# Nanobody replacements against a Bacillus YncE family protein

Target, a YncE family protein from Bacillus: MGAVPYSIVITPNGNFAYVANQQSSNVYVINTQTNAVIKIIPVGLLPSGLDVSPDGQSVYVVNTNSNNISVIDTATNTVTATTSLS

Starting nanobody, numbered sequentially along the chain: QVQLVETGGGLVQAGGSLRLSCVASGGSRRIVAVGWFRQAPGKERDFVAGINLLRGSLYYQDSVKGRFTISRDNAKNTVYLQMNSLKPEDTAVYYCKAYAIPYDNPFDLTSVWGRGTLVTVSS

The two are predicted to dock like this:
Amino acid sequence: MGAVPYSIVITPNGNFAYVANQQSSNVYVINTQTNAVIKIIPVGLLPSGLDVSPDGQSVYVVNTNSNNISVIDTATNTVTATTSLS
Amino acid sequence: QVQLVETGGGLVQAGGSLRLSCVASGGSRRIVAVGWFRQAPGKERDFVAGINLLRGSLYYQDSVKGRFTISRDNAKNTVYLQMNSLKPEDTAVYYCKAYAIPYDNPFDLTSVWGRGTLVTVSS
């Protein structure tokens, strides 16, 4: 019954899931058709929240212990920007 | 076992409205997202609208923004697509797709399509 240690979003077209595990500094990309992890993307510390842009081009990762947001480009599955929360 | 039933399709005149329902049960799984897609004759299945059920985020194809609204009723395990100001180009079979995971393992993702419901918009 403990706390859920991860966050997940599905891209608008349904093809990929992005999963953040709070105990790591990574986001996992899953192909929803095969359930395979296709990429592991380094992000900031304690990634605790995920959201996806309406056009599916960006995933935003809230890194609570780094106090910033990583912006992932879904075409490349790389972090293209990191923005301070303060 | 994830189970889906779409209802609400039919024939409607241009300018009219329909509400589609997707009743989705995850069984032992948590449904984390639902999308509505449509397929017109001779075309590929295209995204229409989606909802992230964990965060409440809503997504719309640009051509339906302002006309279609996705919503949910968690007590009924139902996601709705309210379609207003319908146009002949909205004619398609509409499908819902649900994404479900066990509560503690996001890597065991299952996704399921509904069987579809036909929407015909006459001019």

All structures and binding outcomes here are computational predictions, not measurements.

## Trial 1: Y99F

Problem: Would Y99F be a predicted step backward for this binder?

Solution: No, more like standing still. The binder's Tyr99, in CDR3, lies against target Ile10, Gly14 and Thr32 and hydrogen-bonds to the Gly14 backbone. Phenylalanine loses that bond but keeps the packing, suggesting that the ring matters more than its hydroxyl. Tyr99 stays.

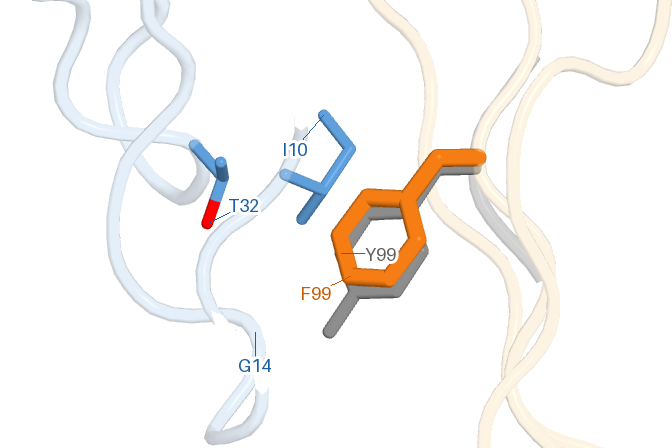
Y99F beside target Ile10, Gly14 and Thr32, with the old side chain gray, the new one orange and target residues blue. Only one of the repeated predictions is pictured each time, with dashes for its possible hydrogen bonds; the discussion ignores those that don't recur across predictions.

## Trial 2: D104V

Problem: Where is the D104V variant predicted to land relative to the best design so far?

Solution: Below it. Asp104, in the binder's CDR3, only grazes target Tyr6, yet with valine the complex cannot be modelled reliably. So faint a contact does not explain the loss; aspartate may help shape the loop, and it stays.

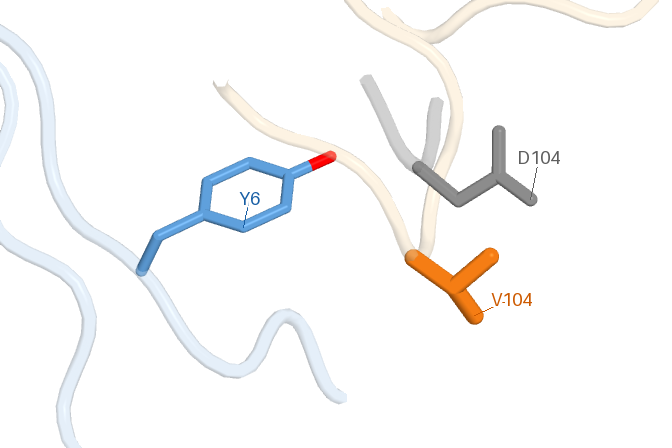
D104V with target Tyr6.

## Trial 3: S57P

Problem: Is S57P expected to improve, impair or maintain binding?

Solution: It likely maintains it. The binder's Ser57, in CDR2, hydrogen-bonds to target Asp51, whereas proline just brushes Asp51 and Val52. Binder Tyr59 also loses its bond to the target's Val52 backbone, while binder Asn52 gains packing against target Ile10, perhaps compensating. Ser57 is retained.

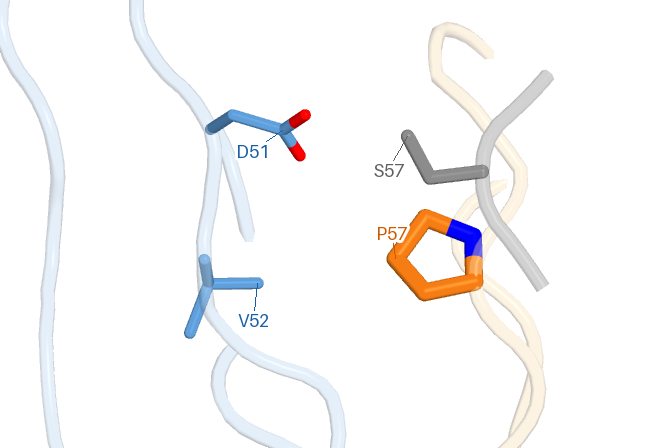
S57P near target Asp51 and Val52.

## Trial 4: S57E

Problem: Is the S57E variant predicted to be the better binder here?

Solution: No, it is predicted to be worse, and its placement is uncertain. Losing the bond from binder Ser57 to target Asp51 seems insufficient as a cause, since proline loses it too. More plausibly, the longer, negatively charged glutamate is unwelcome beside that aspartate. Serine stays.

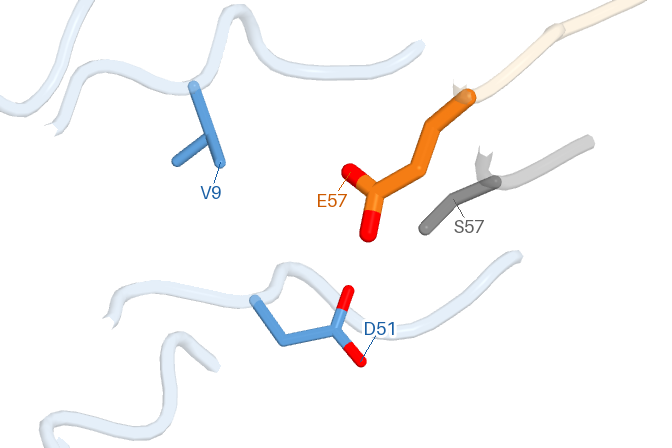
S57E near target Val9 and Asp51.

## Trial 5: F107V

Problem: Would F107V set predicted binding back?

Solution: No, it holds about level. Phe107, in the binder's CDR3, covers target Tyr28, Ile30 and Val37; the smaller valine keeps only Tyr28. Other contacts shift, possibly offsetting this: binder Asn52 and Lys97 hydrogen-bond to the backbone of target Ile8 and Thr32, respectively, and binder Leu109 reaches target Ile30. Meanwhile, Leu109 loses its backbone bond to target Asn35, and binder Tyr99 stops packing against target Gly14. Phe107 remains.

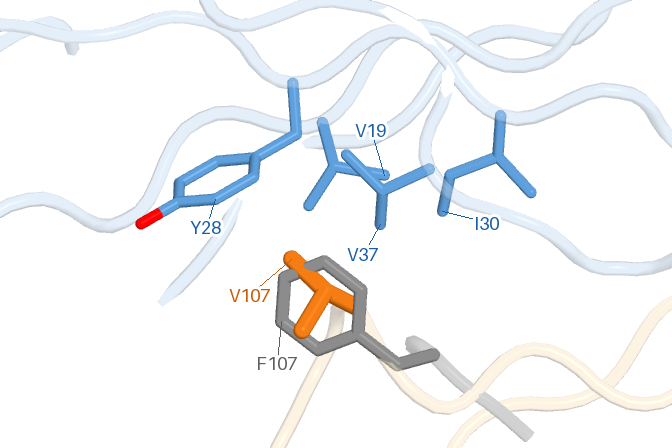
F107V among target Val19, Tyr28, Ile30 and Val37.

## Trial 6: N52I

Problem: Where does the prediction place N52I relative to the best design so far?

Solution: Far below it. The binder's Asn52, in CDR2, makes only glancing contact with target Ile8 and Val9. Isoleucine might seem to suit these nonpolar neighbours, but no dependable binding arrangement emerges. The contacts leave this unexplained, though a branched side chain may fit the loop poorly. Asn52 is kept.

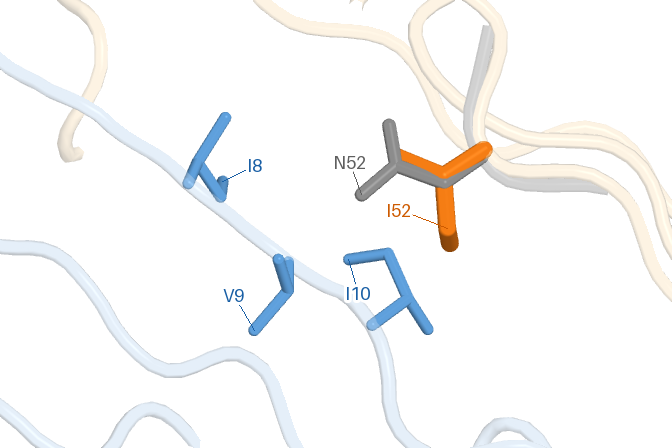
N52I laid onto the earlier design's pose, with target Ile8, Val9 and Ile10.

## Trial 7: Y99G

Problem: Should Y99G be expected to improve, impair or maintain binding?

Solution: It likely impairs it severely, leaving the binder's position in doubt. Glycine removes the ring that binder Tyr99 sets against target Ile10, Gly14 and Thr32. Because phenylalanine is tolerated, the likely cause is lost packing or added loop flexibility, rather than the missing hydroxyl. Tyr99 stays.

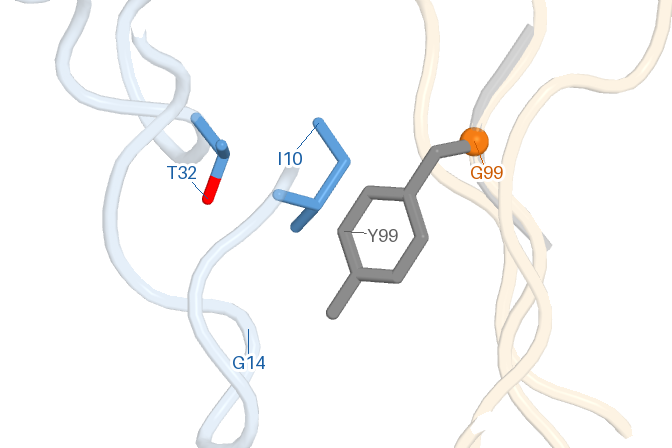
Y99G superimposed on the earlier design's pose, with target Ile10, Gly14 and Thr32.

## Trial 8: L109T

Problem: Does L109T give the better predicted binder?

Solution: No, a far worse one. The binder's Leu109, in CDR3, rests against target Thr32, and its backbone hydrogen-bonds to target Asn35. The threonine variant has no trustworthy modelled fit. Shorter and more polar, threonine probably cannot supply leucine's nonpolar packing, so leucine remains.

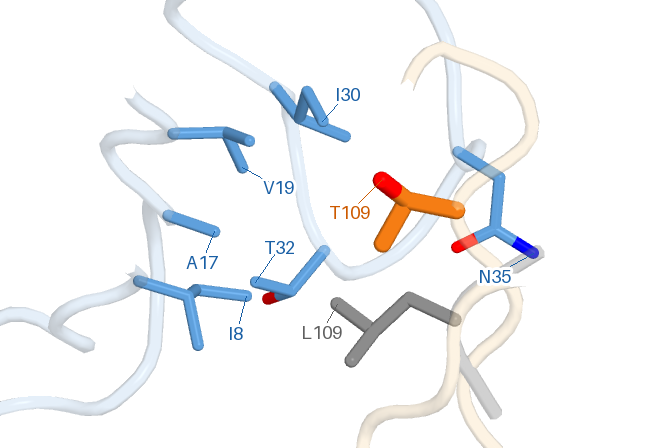
L109T with target Ile8, Ala17, Val19, Ile30, Thr32 and Asn35.

## Trial 9: L109Y

Problem: Would L109Y be a step backward in predicted binding?

Solution: Yes, a large one, again without a reliable model of the complex. Tyrosine puts a bulky, rigid ring where binder Leu109 meets target Thr32 and Asn35. Together with the threonine result, this suggests a spot suited to a medium-sized aliphatic side chain. Leu109 is retained.

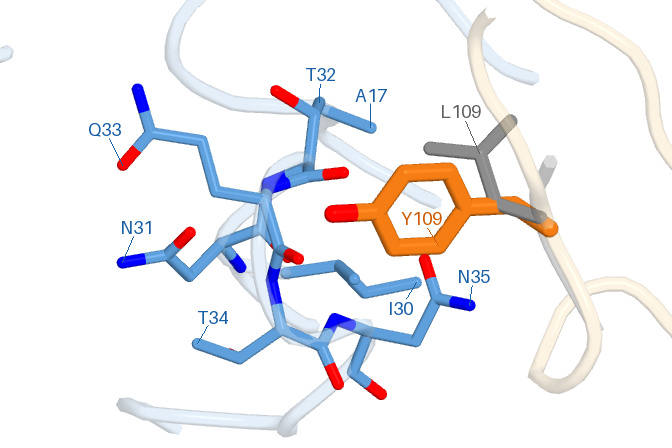
L109Y laid onto the earlier design's pose, with target Ala17 and the stretch from Ile30 to Asn35.

## Trial 10: L54D

Problem: Where is L54D expected to stand relative to the best design so far?

Solution: Above it. The binder's Leu54, in CDR2, only skims target Ile8, and aspartate does the same. The contacts therefore do not account for the gain, which could arise indirectly through the loop. L54D is carried forward.

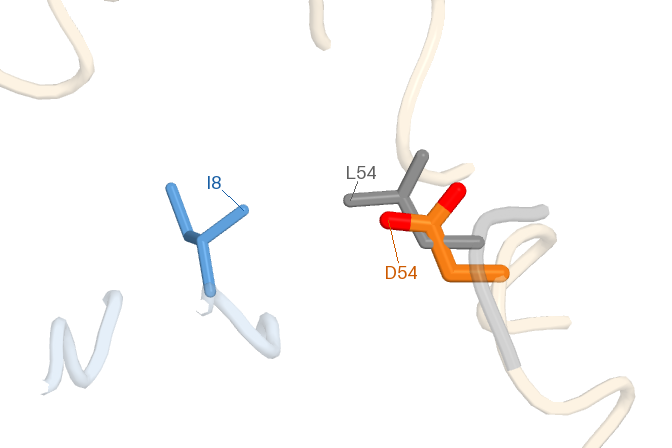
L54D beside target Ile8.

## Trial 11: V32A

Problem: Is V32A predicted to improve, impair or maintain binding?

Solution: It likely maintains it. Val32, in the binder's CDR1, nestles against target Ile8 and Ile10, while alanine retains only a light touch on Ile8. This nonpolar contact appears to contribute little, but trimming it brings no advantage, so valine stays.

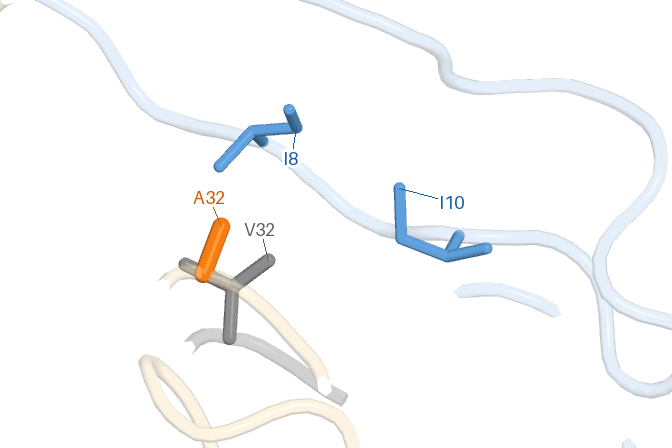
V32A with target Ile8 and Ile10.

## Trial 12: Y59W

Problem: Is the Y59W variant modelled as the better binder?

Solution: No, as far worse. The binder's Tyr59, in CDR2, fits against target Pro12, Val52, Ser53 and Pro54 and hydrogen-bonds to the Val52 backbone. With tryptophan, the binding geometry becomes uncertain. Its larger ring may crowd the site, and it lacks tyrosine's hydroxyl; this trial cannot separate those effects. Tyr59 stays.

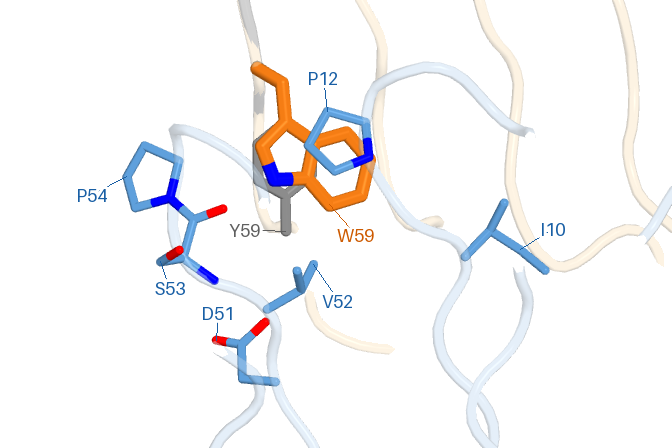
Y59W overlaid on the earlier design's pose, with target Ile10, Pro12 and Asp51 to Pro54.

## Trial 13: Y99K

Problem: Would Y99K move predicted binding backward?

Solution: Yes, it worsens. In the best design so far, binder Tyr99 lies against target Ile10 and Gly14. Lysine keeps these contacts, adds target Thr32, and hydrogen-bonds to Thr32 and the Gly14 backbone. Extra bonds do not ensure a better design: a flexible, charged chain probably suits this partly nonpolar surface less than an aromatic ring does. Tyrosine remains.

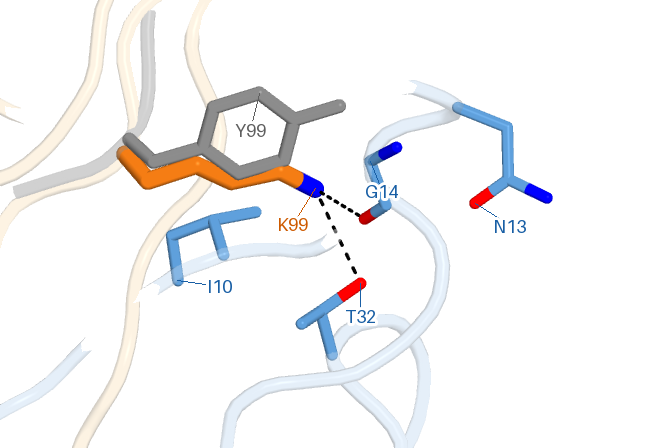
Y99K among target Ile10, Asn13, Gly14 and Thr32.

## Trial 14: D54F

Problem: Where is D54F predicted to land against the best design so far?

Solution: On par. Binder Asp54 hardly meets target Ile8, whereas phenylalanine settles against target Ser7 and Ile8. With such different side chains faring alike, the earlier gain over leucine is hard to attribute to negative charge alone. Asp54 is kept.

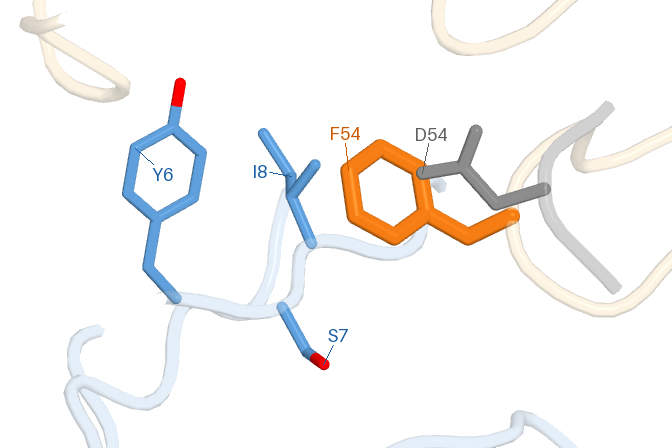
D54F near target Tyr6, Ser7 and Ile8.

## Trial 15: R55S

Problem: Is R55S expected to strengthen, weaken or preserve binding?

Solution: It likely preserves it. The binder's Arg55, in CDR2, leans on target Asp51, while serine only brushes target Val9, Leu50 and Asp51. Although arginine complements the aspartate's charge, the pairing appears dispensable, perhaps because water weakens its benefit. Arg55 stays.

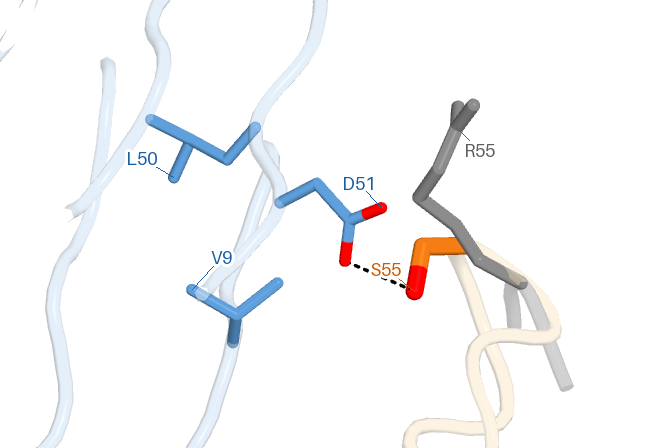
R55S with target Val9, Leu50 and Asp51.

## Trial 16: I101V

Problem: Is the I101V variant predicted to be the better binder here?

Solution: Yes, it is predicted to be better. Ile101, in the binder's CDR3, sits against target Ile8; the shorter valine contacts target Tyr6 instead. Binder Arg30 also gains a hydrogen bond to Tyr6, and binder Phe107 reaches target Val19. Removing a little bulk may let the loops settle more snugly. I101V is carried forward alongside L54D.

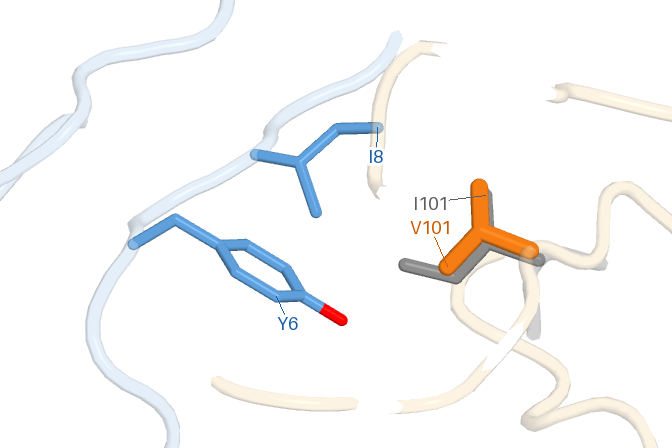
I101V with target Tyr6 and Ile8.

## Trial 17: A33Y

Problem: Would A33Y be a predicted step backward for this binder?

Solution: No, a step forward. The binder's Ala33, in CDR1, contacts target Ile10. Tyrosine keeps that contact, extends to target Pro12 and hydrogen-bonds to its backbone. Binder Asn52 loses its packing against target Val9 and its bond to the target's Ile10 backbone, but the added ring and hydroxyl appear to outweigh this. A33Y is carried forward.

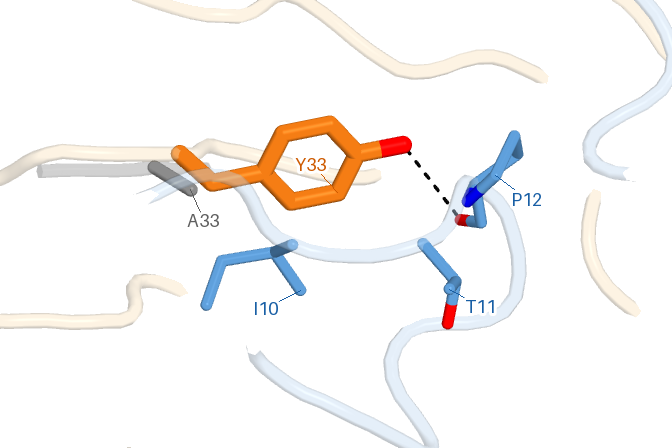
A33Y beside target Ile10, Thr11 and Pro12.

## The resulting design

The best design overall carries A33Y/L54D/I101V. Its predicted binding is far better than that of the starting nanobody, and its interface is modelled with confidence.

Final sequence: QVQLVETGGGLVQAGGSLRLSCVASGGSRRIVYVGWFRQAPGKERDFVAGINLDRGSLYYQDSVKGRFTISRDNAKNTVYLQMNSLKPEDTAVYYCKAYAVPYDNPFDLTSVWGRGTLVTVSS

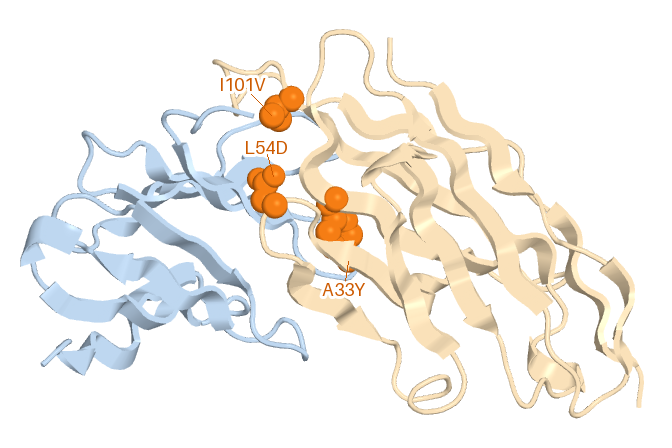
The whole final complex, with the target pale blue, the binder pale orange and side chains that differ from the start as orange spheres.

## What this target wants from a binder

The predictions favor aromatic side chains around target Ile10 and Pro12: tyrosine at binder positions 33 and 59, and tyrosine or phenylalanine at 99. The binder's framework residues Phe37 and Phe47, which are not varied here, add packing around target Pro12 and Asn13.

In CDR3, the predictions favor leucine at 109, against target Ile10 and Thr32, and valine over isoleucine at 101, beside target Tyr6. Near target Asp51, a compact residue such as serine or proline suits binder position 57. Binder positions 32, 55 and 107 tolerate the smaller side chains tried, and 54 accepts aspartate or phenylalanine.

The replacements to avoid, according to the predictions, are glycine or lysine at binder position 99, threonine or tyrosine at 109, tryptophan at 59 and glutamate at 57. Binder Asn52 and Asp104 are also best spared the branched nonpolar replacements tried, even though they make little contact with the target.